# Designing a nanobody against a plant PUB domain

The nanobody covers a mostly helical face of its target, a PUB domain-containing protein from flowering plants (Mesangiospermae), and reaches onto the neighbouring strands and a loop. This surface mixes aliphatic and aromatic side chains with polar groups and many lysines and arginines.

Target sequence: MTSLPVMTITKAEKMRECLRSLRRIIRVKRAFQTLLIYVGNIVKNPNEEKYRKIRLGNPLFQDRVGSMKGGIEFLELCGFEKTEGGDFLHLPSDKLDMERLNAAGSLLRSAMTNPFFGLLGG

Starting nanobody: QWQLVESGGGLVQAGGSLRLSCTASGRTSRILEMGWYRQTAGNEREWVAYISSDGSTNYADSVKGRFTISRDNAKNTVYLQMNSLKPEDTAVYYCAALTIKYTSSGVYDLYRSWGQGTPVTVSS

Predicted complex (target, then binder):
Amino acid sequence: MTSLPVMTITKAEKMRECLRSLRRIIRVKRAFQTLLIYVGNIVKNPNEEKYRKIRLGNPLFQDRVGSMKGGIEFLELCGFEKTEGGDFLHLPSDKLDMERLNAAGSLLRSAMTNPFFGLLGG
Amino acid sequence: QWQLVESGGGLVQAGGSLRLSCTASGRTSRILEMGWYRQTAGNEREWVAYISSDGSTNYADSVKGRFTISRDNAKNTVYLQMNSLKPEDTAVYYCAALTIKYTSSGVYDLYRSWGQGTPVTVSS
Repeated sequence: MTSLPVMTITKAEKMRECLRSLRRIIRVKRAFQTLLIYVGNIVKNPNEEKYRKIRLGNPLFQDRVGSMKGGIEFLELCGFEKTEGGDFLHLPSDKLDMERLNAAGSLLRSAMTNPFFGLLGG
Repeated sequence: QWQLVESGGGLVQAGGSLRLSCTASGRTSRILEMGWYRQTAGNEREWVAYISSDGSTNYADSVKGRFTISRDNAKNTVYLQMNSLKPEDTAVYYCAALTIKYTSSGVYDLYRSWGQGTPVTVSS
């Protein structure tokens, strides 16, 4: 029996929760755009390491994503890990999951364009 | 590597209008957003407006309803239409771009680039 390759229901629900948290914050669209840039570049260029390391101490990253509830957690759910020392998020090649990344990208696009995102049933 | 070039500043009477332009040339990085800041002597640069890559705009409260930011993607140019100008709008106006690029330190990092500034003086 072959199980379907699926991001677990728990991970998809957690990704949705992160996006709902971000959606409640003023200037949320900037956060979604920035997250989609990171995720989308990896999806388009899965063999390129250059898109996989983010400096957490960058004030611009913190202003757009990192200081907002759910921003870093969303990236971690995509497979990013904090490096030893805590200075970077890195997506190692052995944690690259294209189904997860495509699902994350689809959730981000829905969050940016769907006025009812996360509101069905409350 | 690449540059932001502003134009359109000058002297104008209160109640008048100016249109600033900013062109990004020699682009090697993805631009996530472009915008305008302004600075008076002795103060930090104040954000004025931005336009994101998807066309969405945002404005500082002090300029809402008077200023409009727009973009011409074919020319890599943003514009700031400034109407109903007040003496308080007197400043050096800087174009800014938020970009992301891969660095020699091995990270994919966000940067803000600045133009040289274009002075605007609004006389009473």

All structures and binding effects here come from a computational model's assessment of the interface, not from experiments. Residues are numbered sequentially along each chain, without an antibody numbering scheme. Each variant is compared with the parent sequence, meaning the best design up to that point.

## 1. Y108G

Replacing Y108 in the binder's CDR3 with glycine is predicted to strengthen binding. The tyrosine lies against target Y38, N41 and Y51 and hydrogen-bonds to N41. Glycine gives up these side-chain contacts but keeps the main-chain pairing with target K53 and adds a backbone hydrogen bond to Y38.

Binder Y102 takes over the bond to target N41 and binder L32 reaches target T34, while binder D109 loses its bond to target N58. Removing the ring may let the loop settle more comfortably. Y108G is carried forward.

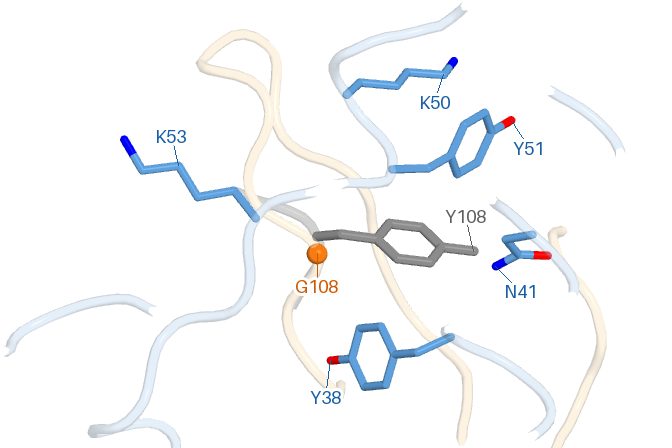
Y108G beside target Y38, N41, Y51 and K53, with the old side chain in gray, the new residue in orange and target residues in blue. In every panel, a dashed line is a polar contact in that particular model; the discussion ignores those that don't recur across predictions.

## 2. D54S, I100L, V107M, R112K

Computed binding goes down sharply with these replacements. In the parent sequence, CDR2 residue D54 hydrogen-bonds to target Q33. In CDR3, I100 rests on target I37 and Y38, V107 on target K53, R55 and F88, and R112 on target L60. The changes look mild, but the variant cannot be placed reliably on the target, so the loss cannot be traced to any one of them.

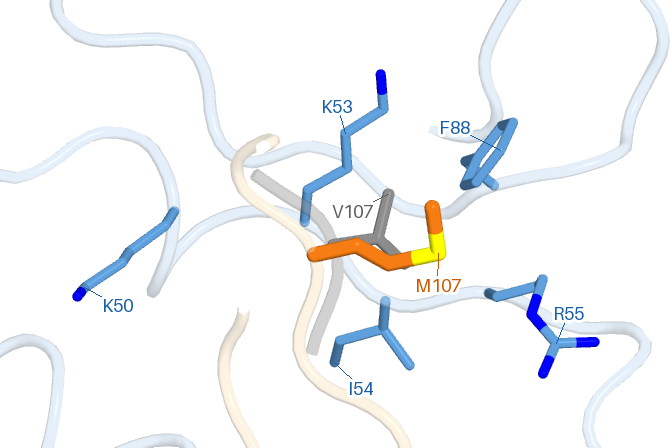
V107M with target K53, R55 and F88.

## 3. Y102W

Tryptophan at CDR3 position 102 is predicted to destabilize the complex. Like the tyrosine, it touches target N41, K50 and Y51, and it also reaches Y38, but the hydrogen bond to N41 disappears. In this background, the bigger ring probably fits too awkwardly to make up for that bond. Y102 stays.

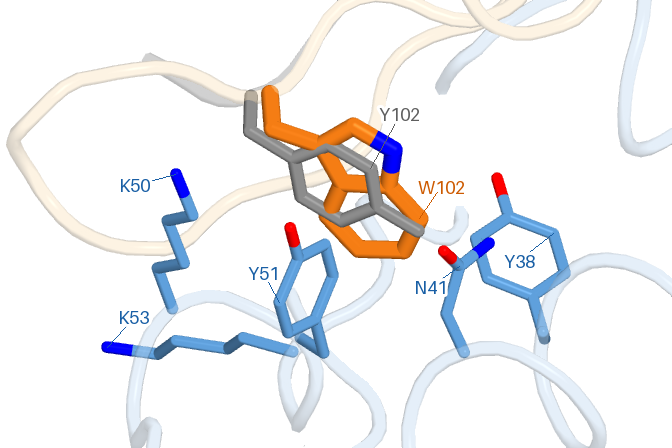
Y102W among target Y38, N41, K50 and Y51.

## 4. L32Y

The predicted effect of L32Y, in CDR1, is positive. Leucine contacts target T34 and I37, whereas tyrosine stays on I37 and hydrogen-bonds to target N41. A plausible advantage is that one side chain now covers a hydrophobic residue and reaches a polar one beyond it.

Binder S56 also gains a hydrogen bond to target Q33, although binder R30, L98 and I100 lose some packing and binder R112 comes near the like-charged target R64. L32Y joins the parent sequence.

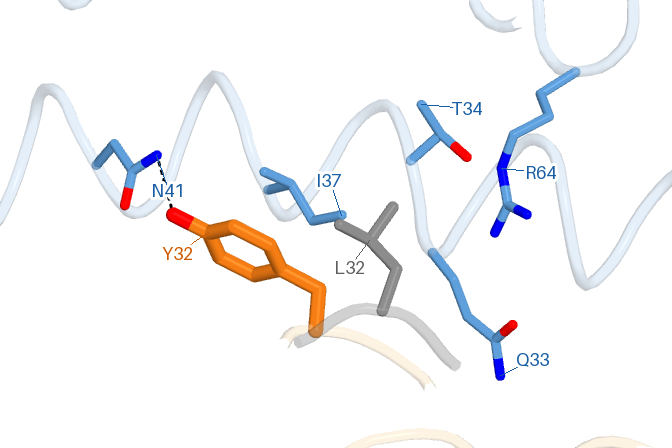
L32Y next to target T34, I37 and N41.

## 5. S53N

S53N leaves computed binding essentially unchanged. Neither serine nor asparagine makes a lasting contact with the target from this CDR2 position, which fits the neutral result. The parent sequence keeps S53.

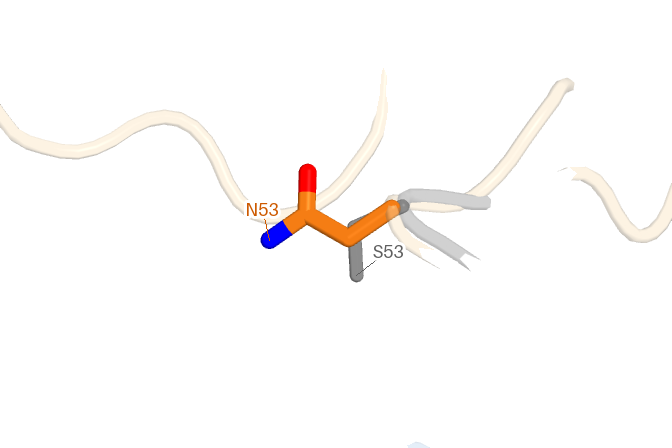
S53N, with no target residue near enough to be shown.

## 6. Y32L, I100V, V107W, R112V

This variant is predicted to bind much more weakly and is set aside. It undoes the favorable replacement at binder position 32, removing the tyrosine that bonds to target N41. In CDR3, it shortens the lightly engaged I100, puts a bulky ring where V107 meets target K53, R55 and F88, and removes the arginine lying on target L60. No dependable bound structure emerges, so the share of each replacement is unknown.

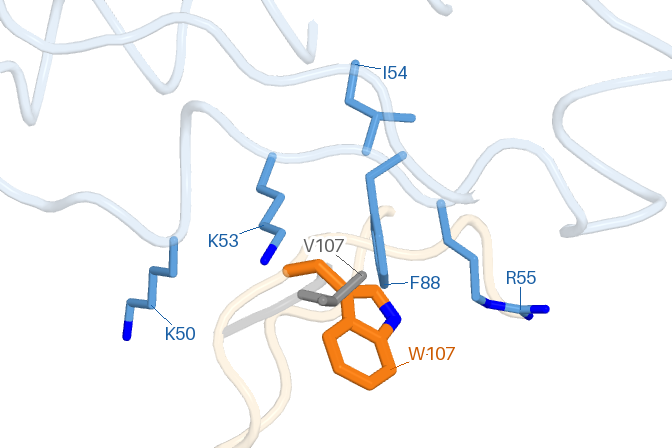
V107W near target K53, I54, R55 and F88.

## 7. S52T, D54K, L98F, D109P

Together, these replacements are predicted to destabilize the complex severely. In the parent sequence, S52 in CDR2 hydrogen-bonds to target Q33 and D109 in CDR3 forms a salt bridge with target R55, while binder D54 and L98 only graze the surface.

Proline cannot make that salt bridge and restricts the backbone, and D54K adds positive charge facing a basic target. Both are reasonable suspects, but there is no trustworthy model of the complex to check them against.

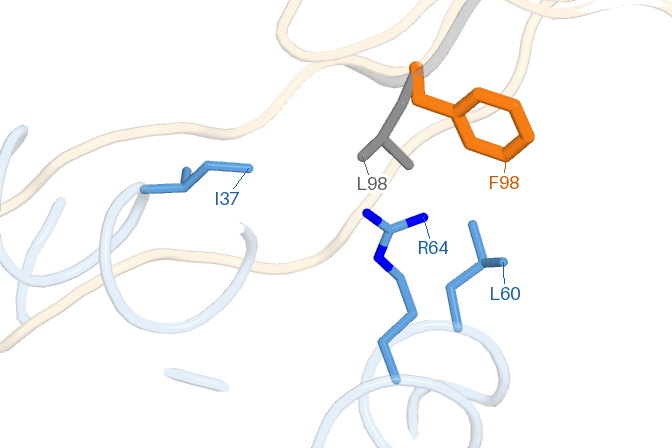
L98F with target I37, L60 and R64, the variant superimposed on the pose of the parent sequence.

## 8. S52T, N58E, I100L, G108V

Computed binding goes up with this combination. In CDR2, binder N58 hardly reaches target I26, but glutamate lies along I26 and K29 and forms a salt bridge with K29. Binder S56 gains a hydrogen bond to the same lysine, while T52 loses serine's bond to target Q33.

In CDR3, L100 sits more firmly on target I37 than isoleucine does. V108 adds contact with target K50 and Y51, though glycine's main-chain bond to K53 is no longer seen. Charge pairing and closer packing could both contribute, and no single replacement can take the credit. All four enter the parent sequence.

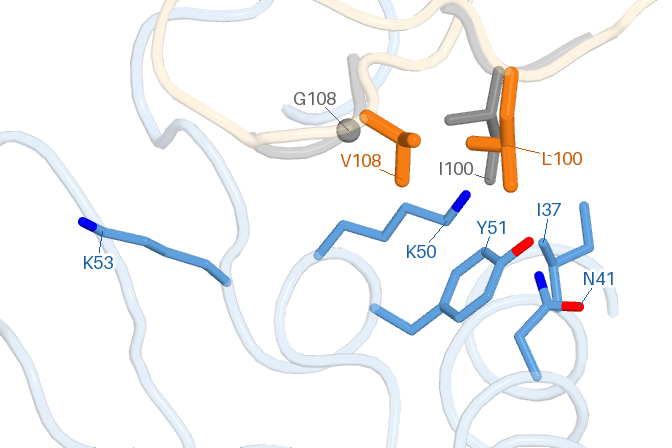
G108V and I100L with target I37, N41, K50 and Y51.

## 9. Y102P

The predicted effect of proline at binder position 102 is about neutral. Y102 now touches only target K50, and proline makes no stable contact. With binder Y32 supplying the bond to target N41, the ring at 102 seems dispensable here. The replacement brings no gain and is not kept.

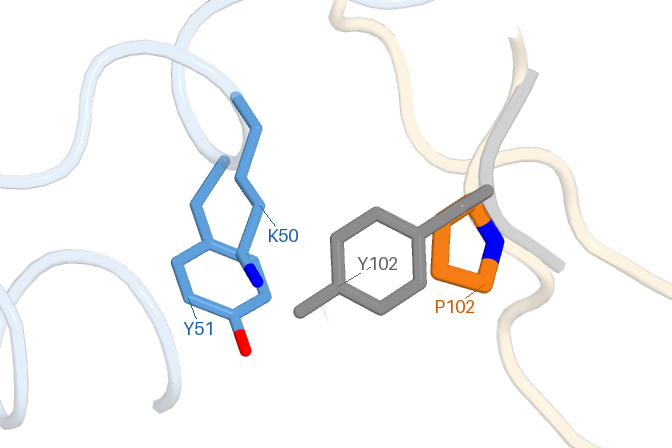
Y102P alongside target K50 and Y51.

## 10. Y32D

Y32D is predicted to weaken binding greatly. Aspartate still touches target I37 and hydrogen-bonds to N41, so its own contacts do not explain the drop. One possibility is that a carboxylate is costly to desolvate beside an isoleucine, where an aromatic ring is at home.

The wider interface shifts as well. Binder R30 and L100 gain contacts, but binder S56, E58 and framework residue D61 lose theirs with target K29, I26 and R23, respectively. Y32 is retained.

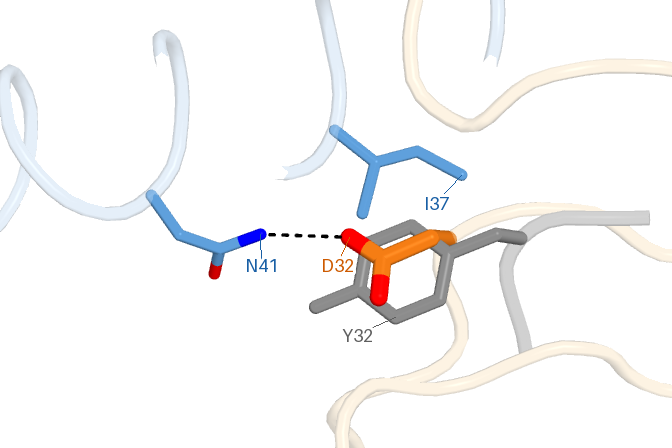
Y32D facing target I37 and N41.

## 11. Y32G, Y50W, L110H, R112Y

The predicted effect of this set is strongly negative. In the parent sequence, CDR3 residue L110 nestles among target T34, Y38, L60 and F61, a largely hydrophobic site likely to suit histidine poorly. The variant also strips away the side chain of binder Y32, enlarges binder Y50 where it meets target R30 and Q33, and swaps the arginine beside target L60 for a ring. Its position on the target is too uncertain to show which change matters most.

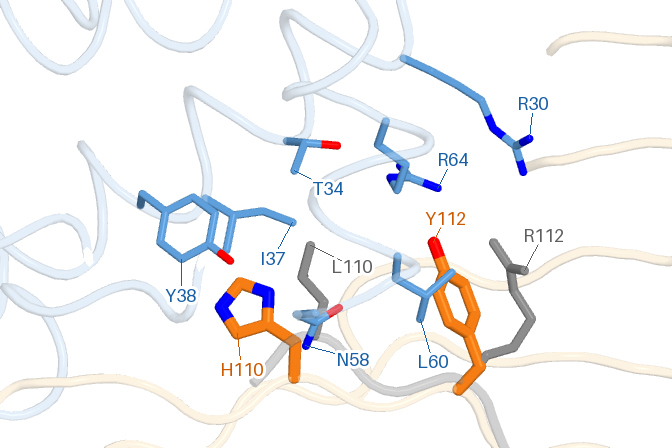
L110H and R112Y with target R30, T34, Y38, L60 and R64, the variant overlaid on the pose of the parent sequence.

## 12. V108D

With aspartate at CDR3 position 108, the nanobody is predicted to bind more weakly. D108 forms a salt bridge with target K50 but lacks valine's contact with Y51. Binder L100 and S105 pick up some packing, while binder S56 and D61 lose their links to target K29 and R23.

A new salt bridge does not guarantee a gain. Here it may fail to repay the cost of putting a charge beside an aromatic surface. V108 stays.

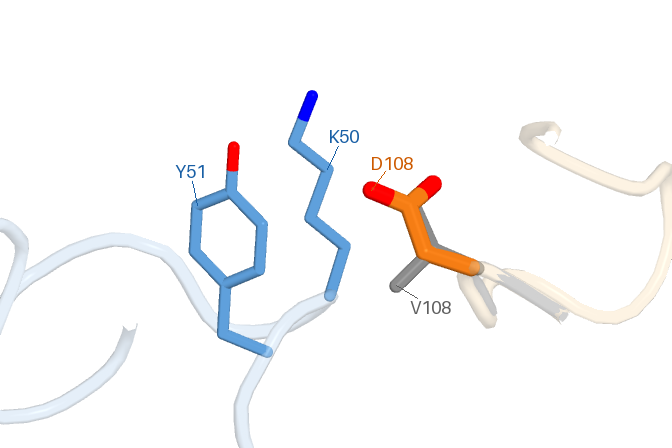
V108D against target K50 and Y51.

## 13. L100E, S105Y, D109G, Y111A

Computed binding falls steeply after these CDR3 replacements. Target R55 loses both its hydrogen bond from binder S105 and its salt bridge with binder D109. E100 trades leucine's hydrophobic contact with target I37 for a hydrogen bond to Y51, and binder L110 slips off target F61. Position 111 only brushes target L60 before and after. The losses around R55 and I37 are likely contributors, though this variant cannot separate them.

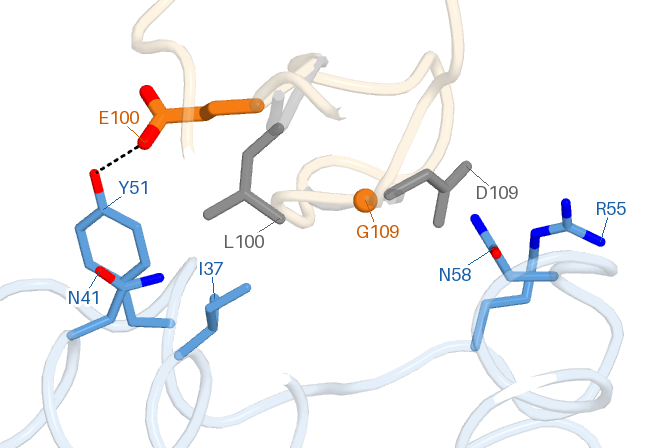
L100E and D109G with target I37, Y51, R55 and N58.

## 14. Y32F, Y50R, S56L, L110I

These replacements are predicted to weaken binding by a wide margin. Binder F32 stays on target I37 and finds Q33 and R64, but has no hydroxyl for N41. R50 puts a positive charge next to target R30. L56 touches target K29 without serine's hydrogen bonds to K29 and Q33, and the salt bridge from binder E58 breaks too.

I110 keeps most of leucine's contacts, missing target T34. Repulsion and lost polar bonds offer a plausible joint explanation, and the parent sequence stands.

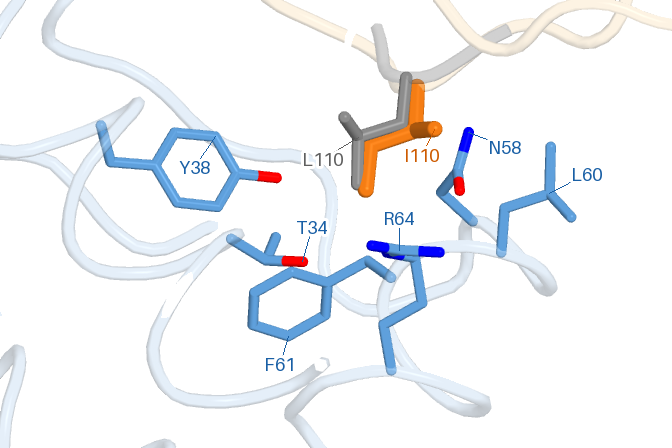
L110I amid target T34, Y38, L60 and F61.

## 15. Y50I

Isoleucine at CDR2 position 50 is predicted to destabilize the complex. Tyrosine lies against target R30 and hydrogen-bonds to Q33, while the shorter isoleucine holds neither. Binder E58 also loses touch with target I26, and binder D61 with target R23. The flat ring and its hydroxyl probably help seat this side of the nanobody, and Y50 is kept.

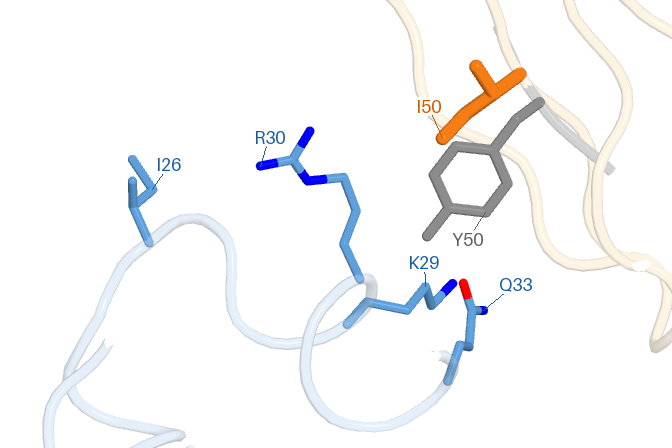
Y50I with target I26, K29, R30 and Q33.

## The resulting design and what the target wants

The best design is variant 8, which differs from the start by L32Y, S52T, N58E, I100L and Y108V. It is predicted to bind much more tightly than the starting nanobody, and its interface is modelled with confidence.

Final nanobody: QWQLVESGGGLVQAGGSLRLSCTASGRTSRIYEMGWYRQTAGNEREWVAYITSDGSTEYADSVKGRFTISRDNAKNTVYLQMNSLKPEDTAVYYCAALTLKYTSSGVVDLYRSWGQGTPVTVSS

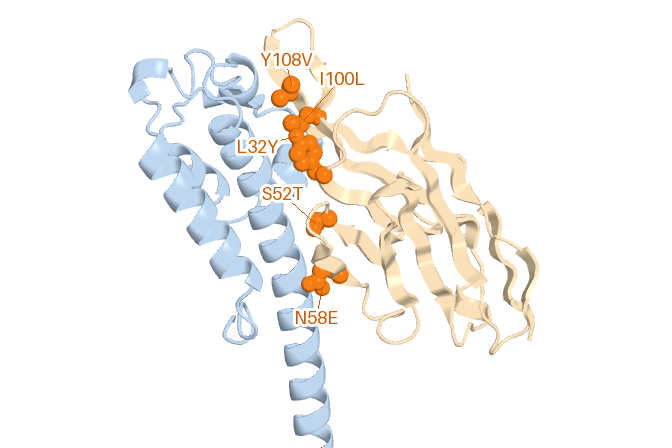
The whole final complex, with the target in pale blue, the binder in pale orange and side chains that differ from the start as orange spheres.

The predictions favor tyrosine at binder positions 32 and 50, each combining ring packing with a hydrogen bond: Y32 at target I37 and N41, and Y50 at target R30 and Q33. At binder position 108 they favor a small, uncharged residue. These preferences have the most direct support, because single replacements test them.

Evidence from combined replacements is less certain. It points to aliphatic side chains in CDR3, with L100 on target I37, V107 by target K53 and F88, and L110 among target Y38, L60 and F61. Around them, the modelled interface pairs binder acids with target bases: E33 with R30 and R64, E58 with K29, D61 with R23, and D109 with R55. Binder S56 and S105 add hydrogen bonds.

The predictions argue against aspartate at binder position 32 or 108, tryptophan at 102, losing the ring at 50 and, more tentatively, extra positive charge in CDR2. Negative charge appears to suit this basic target only where it leaves the hydrophobic contacts intact.